Variants of a minibinder against an archaeal methionine--tRNA ligase

Target, from an archaeal methionine--tRNA ligase: MTVSMEDFKKLDLRVGLVVKAERVKGSDRLLRLSVDFGGVRKQVLTGLAQLYPPEHFIGRHLVFITNLEPRKIRGELSEAMLLTAVESEERVVPVIPETPVKPGTPIY

Starting binder and first baseline: GEEEERLVEELFEEALRRRDASEGGEYDDDDVAYEVFEKFPGTISPQLMIDVLKKNGVKEEAITAMFFIFQ

This is the structural model for those sequences.
Amino acid sequence: MTVSMEDFKKLDLRVGLVVKAERVKGSDRLLRLSVDFGGVRKQVLTGLAQLYPPEHFIGRHLVFITNLEPRKIRGELSEAMLLTAVESEERVVPVIPETPVKPGTPIY
Amino acid sequence: GEEEERLVEELFEEALRRRDASEGGEYDDDDVAYEVFEKFPGTISPQLMIDVLKKNGVKEEAITAMFFIFQ
Repeated sequence: MTVSMEDFKKLDLRVGLVVKAERVKGSDRLLRLSVDFGGVRKQVLTGLAQLYPPEHFIGRHLVFITNLEPRKIRGELSEAMLLTAVESEERVVPVIPETPVKPGTPIY
Repeated sequence: GEEEERLVEELFEEALRRRDASEGGEYDDDDVAYEVFEKFPGTISPQLMIDVLKKNGVKEEAITAMFFIFQ
């Protein structure tokens, strides 16, 4: 199955800088990230709490899709999604730029 | 197998009972899918969870969103 360049261009992929990370109260799996995209902050929920402590994410430049429809989970809004490489349930690895770039830098 | 499917269906039915008891309809398909995925991070295949949720009428958009949030 292939996708068109027209469809690919609809995705808004960007580098985000994680400025805050916490466990979600009442969940064993969700982390709440506050992510800077160059003056625009978005909240992101991600299910990595059993693989990484919140501190793992703080200060990291990670890759996000930023134009998914927001979803509300346990009363909390998720406004973007972290991209990961998934080898197995025990090995889920966030995607990073090779070297840090400015928060908000678009990815093609 | 059959035992894993039964466990997922029991969780789904518990989530439905919580939805039916909830106020104002704020407990939707996203919350139902969340409850199922939250409980079984690696002991039951994601495809089995997806199949049970689809069979029971949970909107595919909610299932997909929760699958990707948890992986």

Every structure here, and every gain, loss or lack of change, is computed rather than measured.

Round 1. Problem: Should the p.Met66Leu + p.Ile69Phe variant of the binder bind worse than the baseline? Solution: Yes, it is predicted to bind far worse. In the binder's fourth helix, Met66 rests against target Ile73, and Ile69 shares a backbone hydrogen bond with target Gly47. The variant has no reliable placement on the target, and neither mutation can be blamed alone. The baseline stays.

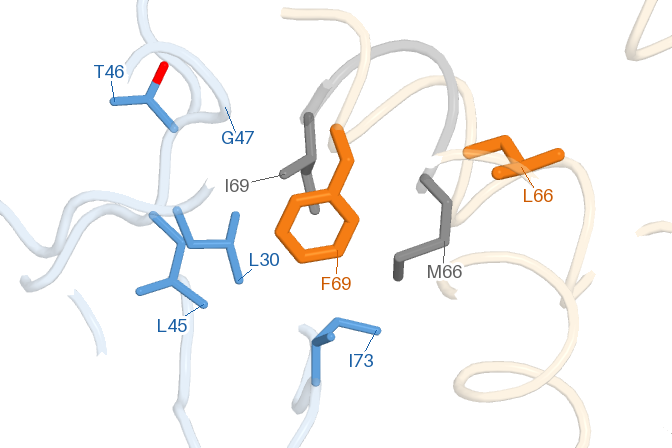
The p.Met66Leu + p.Ile69Phe sites, with old side chains gray, new ones orange and target residues, including Gly47 and Ile73, blue. The close-ups each come from a single predicted structure, whose polar contacts are dashed; only those that persist from model to model count as bonds in the text.

Round 2. Problem: After p.Phe68Leu, does binding go down? Solution: No, predicted binding stays about level. Leucine lies against target Met81 just as phenylalanine does, suggesting that this fourth-helix contact needs no aromatic ring. The baseline keeps Phe68.

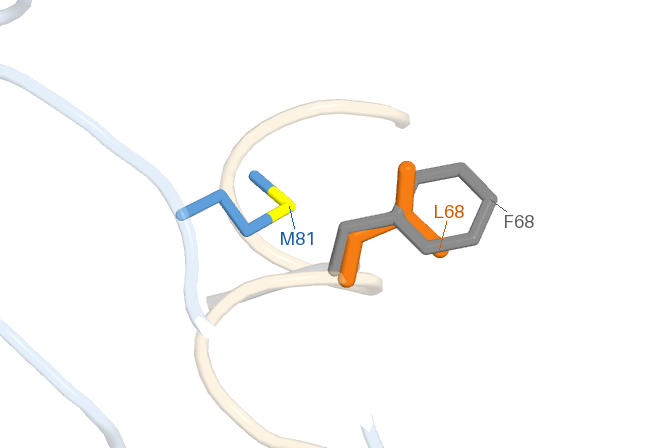
The p.Phe68Leu site beside target Met81.

Round 3. Problem: What does p.Phe37Arg + p.Phe70Tyr do to the strength of the complex? Solution: It is predicted to weaken it greatly. Both phenylalanines hydrogen-bond through their backbones to target Arg29, and binder Phe70 also nestles against target Arg29 and Leu30. No dependable complex emerges for the variant. The new arginine might repel Arg29, or the tyrosine hydroxyl might fit poorly. Neither is kept.

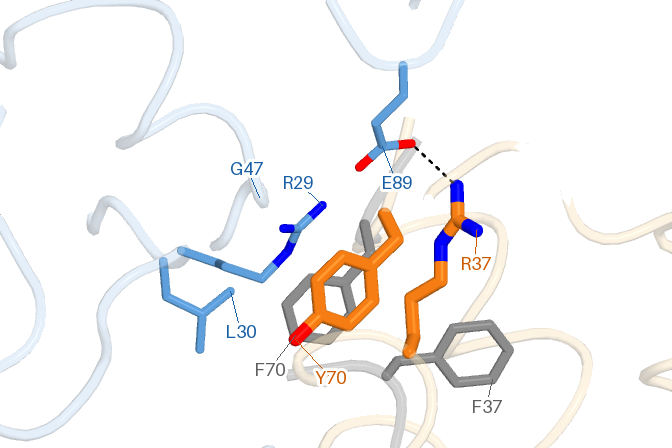
The p.Phe37Arg + p.Phe70Tyr sites with target Arg29, Leu30, Gly47 and Glu89.

Round 4. Problem: Is p.Tyr34Ala + p.Pro41Leu a cause for worry? Solution: No, it is expected to enhance binding. In the second helix, Ala34 gives up tyrosine's hydrogen bond to target Ser27 and its packing with Leu30, Ile73 and Arg74, retaining only a light touch on Ile73. However, binder Glu38 gains a salt bridge to target Arg74, perhaps because the ring is out of the way. The backbones of binder Glu38 and loop residue Leu41 also take over from Phe37 in bonding to target Arg29. Either mutation could be responsible, and both enter the baseline.

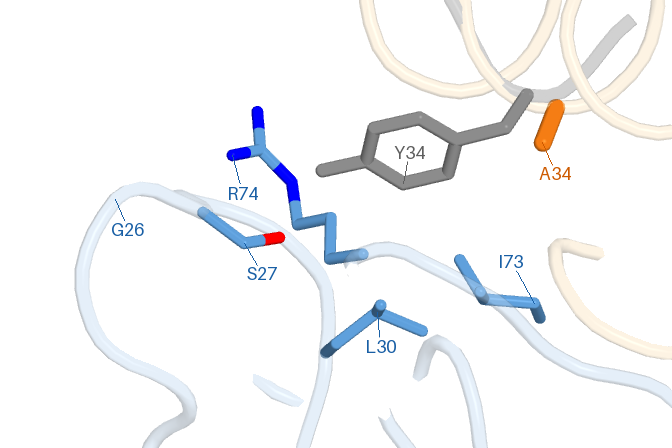
The p.Tyr34Ala site with target Ser27, Leu30, Ile73 and Arg74.

Round 5. Problem: Does p.Phe37Tyr + p.Gly42Asn weaken the interaction? Solution: Yes, the modelled interaction weakens. Binder residue 37 only grazes target Arg29 either way, while Asn42 in the loop makes fuller contact with target Glu89. Binder Glu38 gains hydrogen bonds to the target backbone but loses its bridge to Arg74, and binder Phe70 leaves target Ile73. These losses may outweigh the gains. The baseline stays.

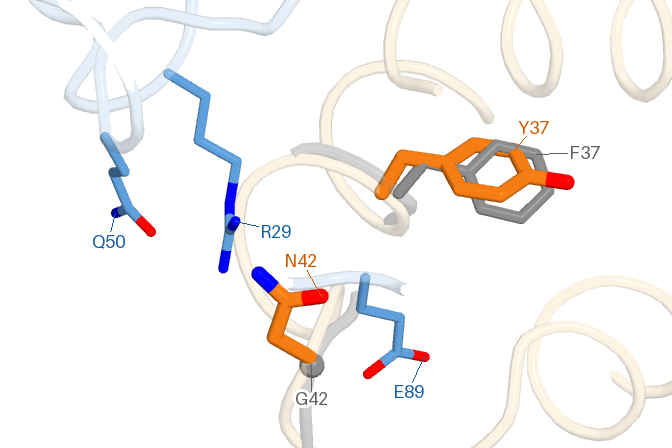
The p.Phe37Tyr + p.Gly42Asn sites with target Arg29, Gln50 and Glu89.

Round 6. Problem: How would p.Met66Tyr + p.Ile69Val change engagement with the target? Solution: It weakens predicted engagement sharply, leaving no trustworthy bound arrangement. Baseline Met66 contacts target Arg71 and Ile73, and binder Ile69 also leans on Ile73. A rigid ring may fit here less easily than flexible methionine, though the shorter valine could also contribute. Both are dropped.

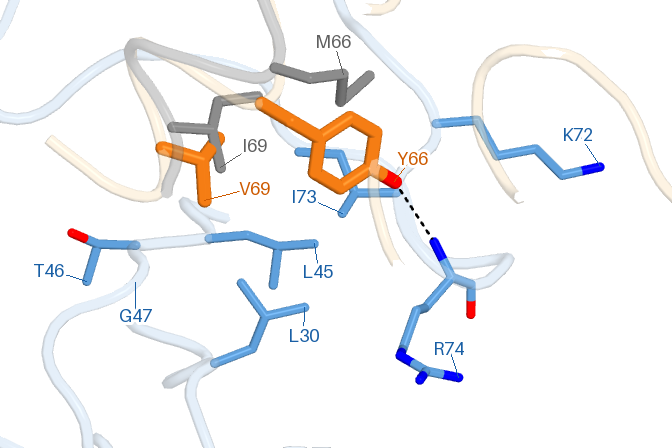
The p.Met66Tyr + p.Ile69Val sites with target Leu45, Gly47 and Ile73.

Round 7. Problem: Should the p.Glu38Trp + p.Gln71Ala variant bind worse than the baseline? Solution: Yes, far worse by prediction, and its placement is uncertain. Binder Glu38 hydrogen-bonds to target Ser27, lies against Ser27 and Arg29, and pairs with Arg74, a network that bulky, uncharged tryptophan is unlikely to reproduce. Shortening the binder's terminal Gln71 may also cost its contact with target Val86. The baseline stays.

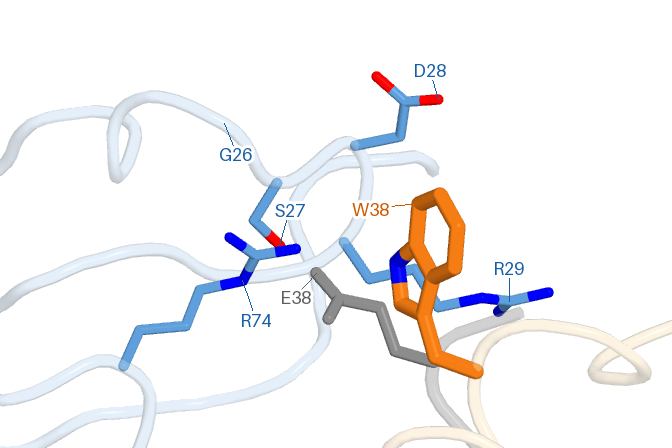
The p.Glu38Trp site, overlaid on the earlier pose, with target Ser27, Arg29 and Arg74.

Round 8. Problem: After p.Phe37Met + p.Phe68Ile, does binding go down? Solution: Yes, computed binding goes down. Binder Met37 brushes target Arg29 as phenylalanine does, and Ile68 contacts target Met81 more fully than the baseline's Phe68. These contacts do not explain the decline. Neither mutation is kept.

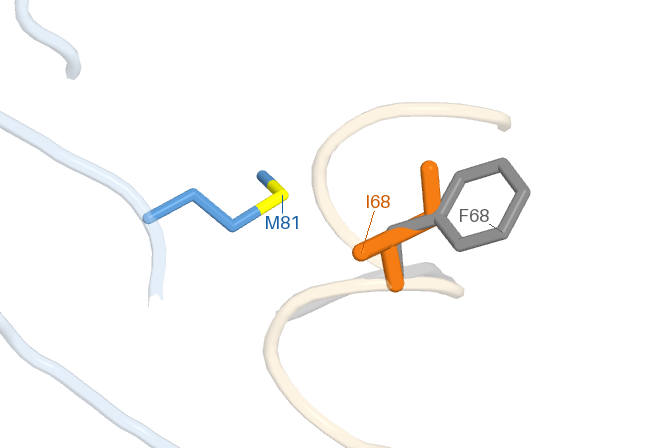
The p.Phe68Ile site beside target Met81.

Round 9. Problem: What does p.Ala62Asp do to the strength of the complex? Solution: It weakens the modelled complex greatly. Ala62 in the fourth helix hardly reaches target Arg71, whereas aspartate forms a salt bridge with it. Binder Asp30, however, loses both its bridge and its packing with that arginine. The new acid seems to displace a more useful partner, and an added bridge from binder Asp28 to target Lys72 does not compensate. Ala62 stays.

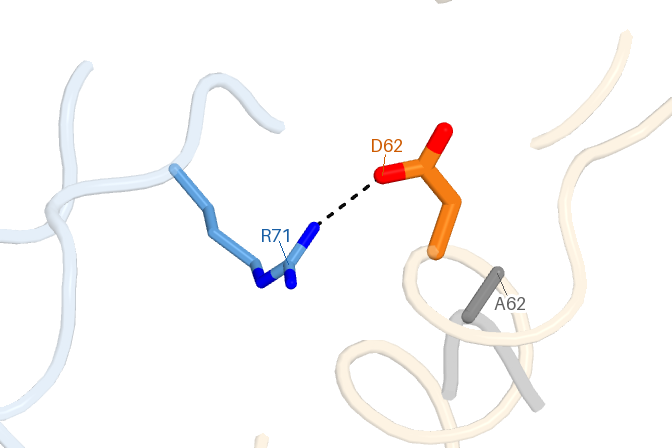
The p.Ala62Asp site beside target Arg71.

Round 10. Problem: Is p.Gln47Pro + p.Ile69Tyr a cause for worry? Solution: No, it seems to leave predicted binding alone. Residue 47, in the binder's third helix, has no lasting target contact either way. Binder Tyr69 preserves the backbone bond to target Gly47 and extends its packing from Ile73 to Ser78 and Met81. Binder Asp30 and Glu61 lose packing against target Arg71, possibly offsetting that gain. The baseline stays.

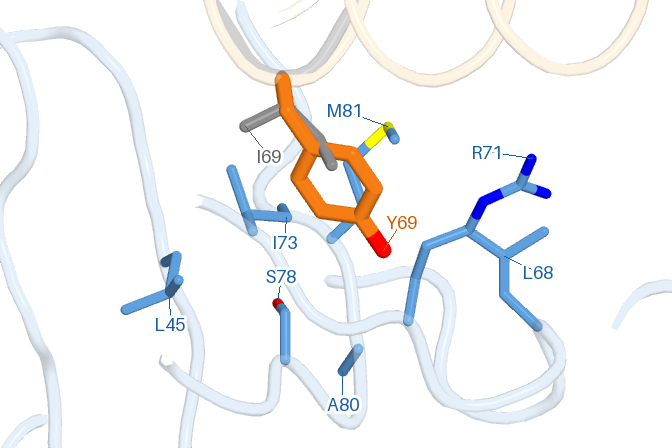
The p.Ile69Tyr site with target Ile73, Ser78 and Met81.

Round 11. Problem: Does p.Ile69Gln + p.Phe70Ser weaken the interaction? Solution: Yes, the predicted interaction weakens severely, with no reliable docking. In the baseline, these neighbours together cover target Arg29, Leu30 and Ile73. Polar replacements probably suit this largely greasy surface poorly, though their separate effects are unknown. Both are dropped.

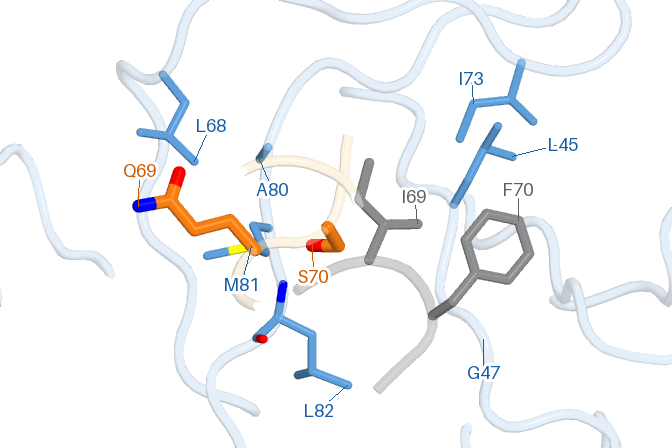
The p.Ile69Gln + p.Phe70Ser sites, overlaid on the earlier pose, with target Leu45, Gly47 and Ile73.

Round 12. Problem: How would p.Glu38Leu change engagement with the target? Solution: It weakens predicted engagement greatly, and no convincing complex appears. Leucine is near glutamate in size, but its side chain can neither hydrogen-bond to target Ser27 nor pair with Arg74. This lone mutation suggests that the site depends on polar chemistry. Glu38 stays.

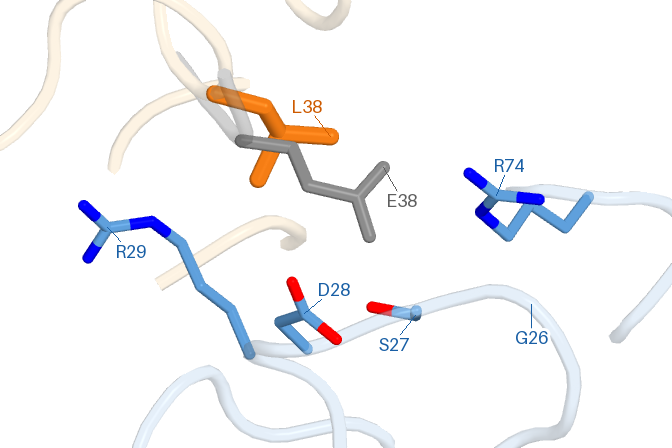
The p.Glu38Leu site, overlaid on the earlier pose, with target Ser27, Arg29 and Arg74.

Round 13. Problem: Should the p.Phe70Val variant bind worse than the baseline? Solution: Yes, it is expected to bind worse. Phenylalanine presses against target Arg29, Leu30 and Ile73, while valine only skims Arg29, Leu30 and Gly47. Hydrophobic character apparently falls short without the ring's reach, even though binder Ile69 picks up contacts with target Leu45 and Arg71. Phe70 stays.

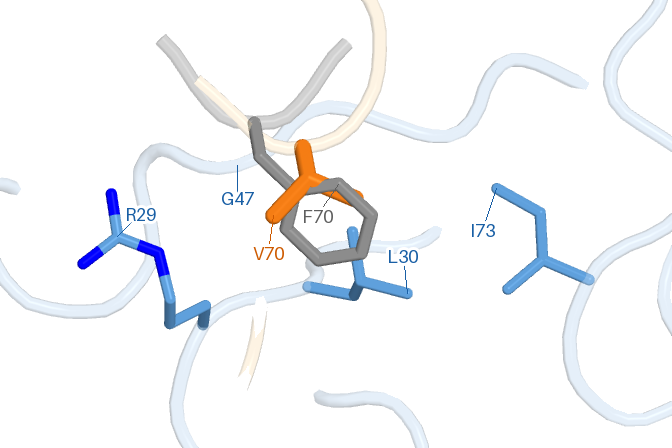
The p.Phe70Val site with target Arg29, Leu30, Gly47 and Ile73.

Round 14. Problem: After p.Glu35Asp, does binding go down? Solution: No, predicted binding goes up instead. Glu35 in the second helix has no persistent target contact, but aspartate forms a salt bridge with target Arg74. Since the charge is unchanged, the shorter side chain probably positions it better. Binder Ile69 also gains contact with target Leu45, and binder Glu38 bonds to the backbone of target Asp28, although this brings like charges close. The variant becomes the baseline.

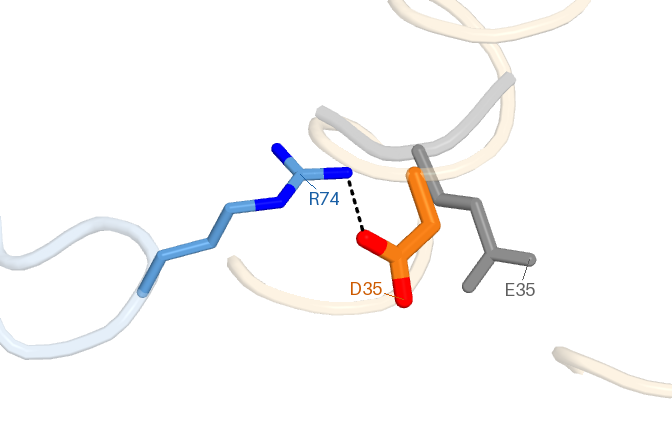
The p.Glu35Asp site beside target Arg74.

Round 15. Problem: What does p.Asp28Ser do to the strength of the complex? Solution: Nothing notable is predicted. Neither residue at this binder loop position holds on to the target, which may explain the tolerance. Binder Phe70 loses contact with target Ile73 at no evident cost. The baseline stays.

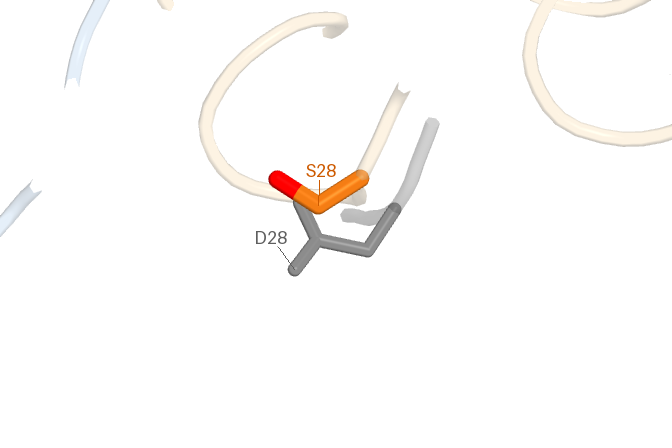
The p.Asp28Ser site, with no target residue close enough to draw.

Round 16. Problem: Is p.Gly1Ser + p.Phe12Ala a cause for worry? Solution: No, it is expected to enhance binding. Neither the binder's first residue nor position 12 in its first helix makes steady target contact, before or after. Elsewhere, binder Asp31 gains a hydrogen bond to the backbone of target Arg74, while Phe70 loses contact with target Ile73. The effect is presumably indirect, and the contacts do not show which mutation causes it. Both join the baseline.

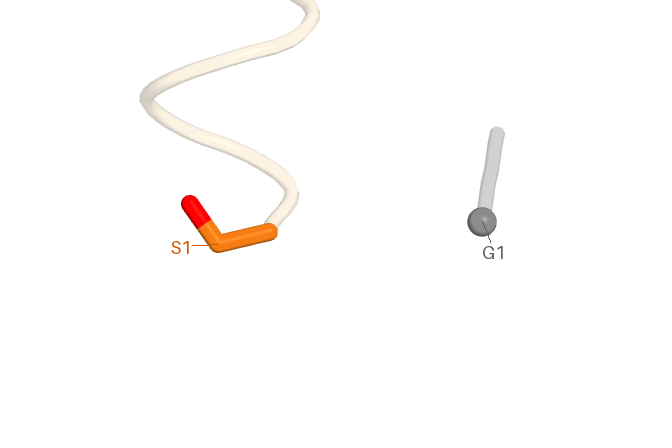
The p.Gly1Ser site, with the old binder overlaid on the new pose and no target residue close enough to draw.

Round 17. Problem: Does p.Phe40Ala + p.Ala65Glu weaken the interaction? Solution: Yes, the computed interaction weakens greatly. Binder Glu65 retains alanine's contact with target Arg71, adds a salt bridge to it and reaches Met81. Meanwhile, binder residue 40 loses its faint touch on target Arg29, and Ile69 leaves target Leu45. Crowding at position 65 or lost support for the second helix at position 40 could be responsible. Neither mutation is kept.

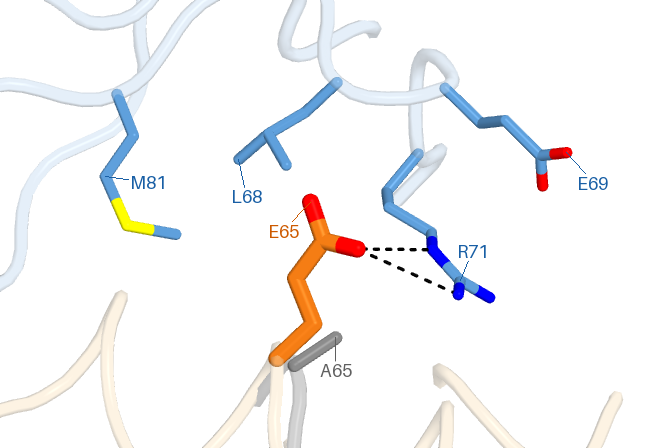
The p.Ala65Glu site with target Leu68, Glu69, Arg71 and Met81.

Round 18. Problem: How would p.Glu38Phe change engagement with the target? Solution: It weakens predicted engagement sharply, leaving the binder's position unresolved. A nonpolar ring cannot supply glutamate's side-chain bonds to target Ser27, Arg74 and the Asp28 backbone, which likely explains why it fares as leucine does. Glu38 stays.

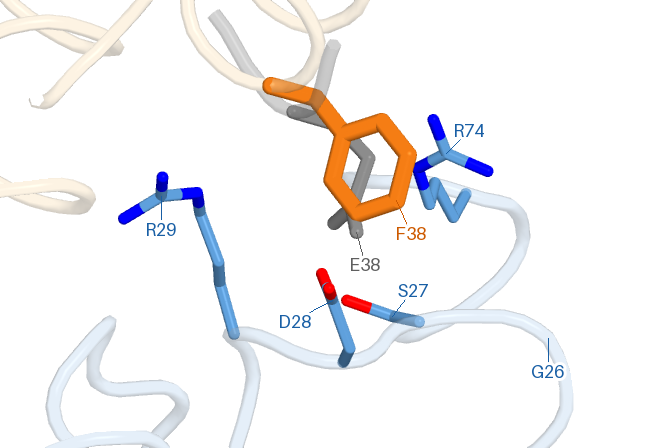
The p.Glu38Phe site with target Ser27, Asp28, Arg29 and Arg74.

Round 19. Problem: Should the p.Glu38Gln + p.Ala65Tyr variant bind worse than the baseline? Solution: Yes, it is predicted to bind far worse. Binder Gln38 keeps the hydrogen bonds to target Ser27 and Arg29 but loses the Arg74 salt bridge and the Asp28 backbone bond. Binder Tyr65 adds packing with target Leu68 and Met81 and a bond to the Glu69 backbone, while binder Ile69 leaves target Leu45. Lost charge, added bulk or both may be at fault. The baseline stays.

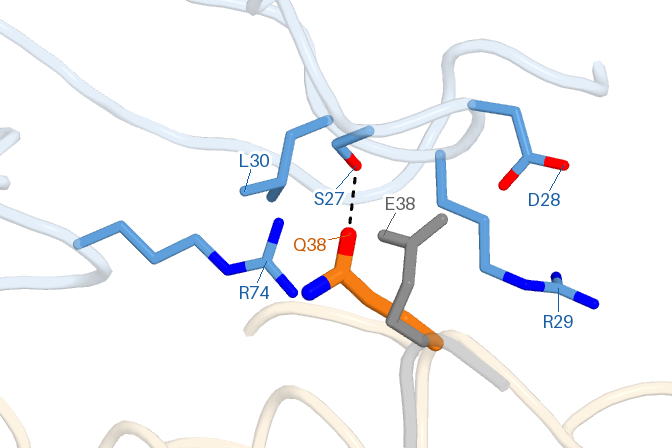
The p.Glu38Gln site with target Ser27, Asp28, Arg29 and Arg74.

The best design overall comes from round 16. It carries p.Gly1Ser + p.Phe12Ala + p.Tyr34Ala + p.Glu35Asp + p.Pro41Leu and is predicted to bind far better than the starting binder.

Final sequence: SEEEERLVEELAEEALRRRDASEGGEYDDDDVAADVFEKFLGTISPQLMIDVLKKNGVKEEAITAMFFIFQ

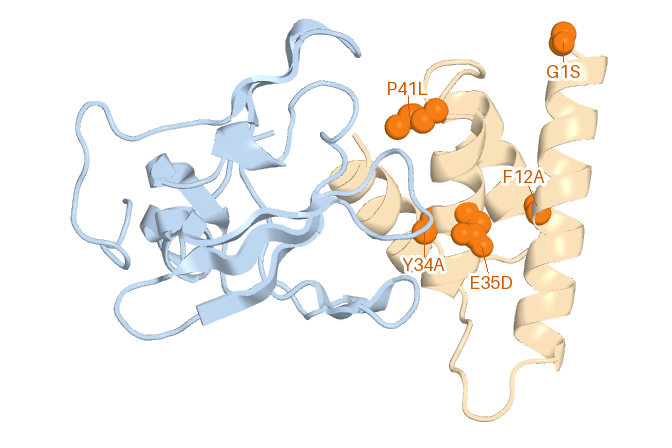
The whole final complex, with the target pale blue, the binder pale orange and side chains that differ from the start as orange spheres.

The predictions favor a binder that meets this target's arginines with well-placed acids. Along the second helix, Asp30 pairs with target Arg71, Asp35 and Glu38 pair with target Arg74, and Asp31 bonds to the latter's backbone. Glu38 also engages the target loop from Ser27 to Arg29, and every variant replacing it fares far worse. Alanine at binder position 34 and leucine at 41 are favored as a pair.

On the fourth helix, Glu61 also pairs with target Arg71, but the predictions mostly favor hydrophobic side chains: small Ala65 against target Arg71, flexible Met66 against Arg71 and Ile73, and large Phe70 against Arg29 and Leu30. Binder Ile69 covers target Leu45 and Ile73 while holding the backbone bond to Gly47. Leucine at binder position 68 and tyrosine at 69 appear tolerated.

The predictions argue against removing the charge at binder position 38, shrinking Phe70, making 69 and 70 polar together, or adding an acid at 62 that competes for target Arg71. Larger residues at 65 are suspect too, although they appear only alongside other mutations. A new contact is best judged together with the contacts it displaces.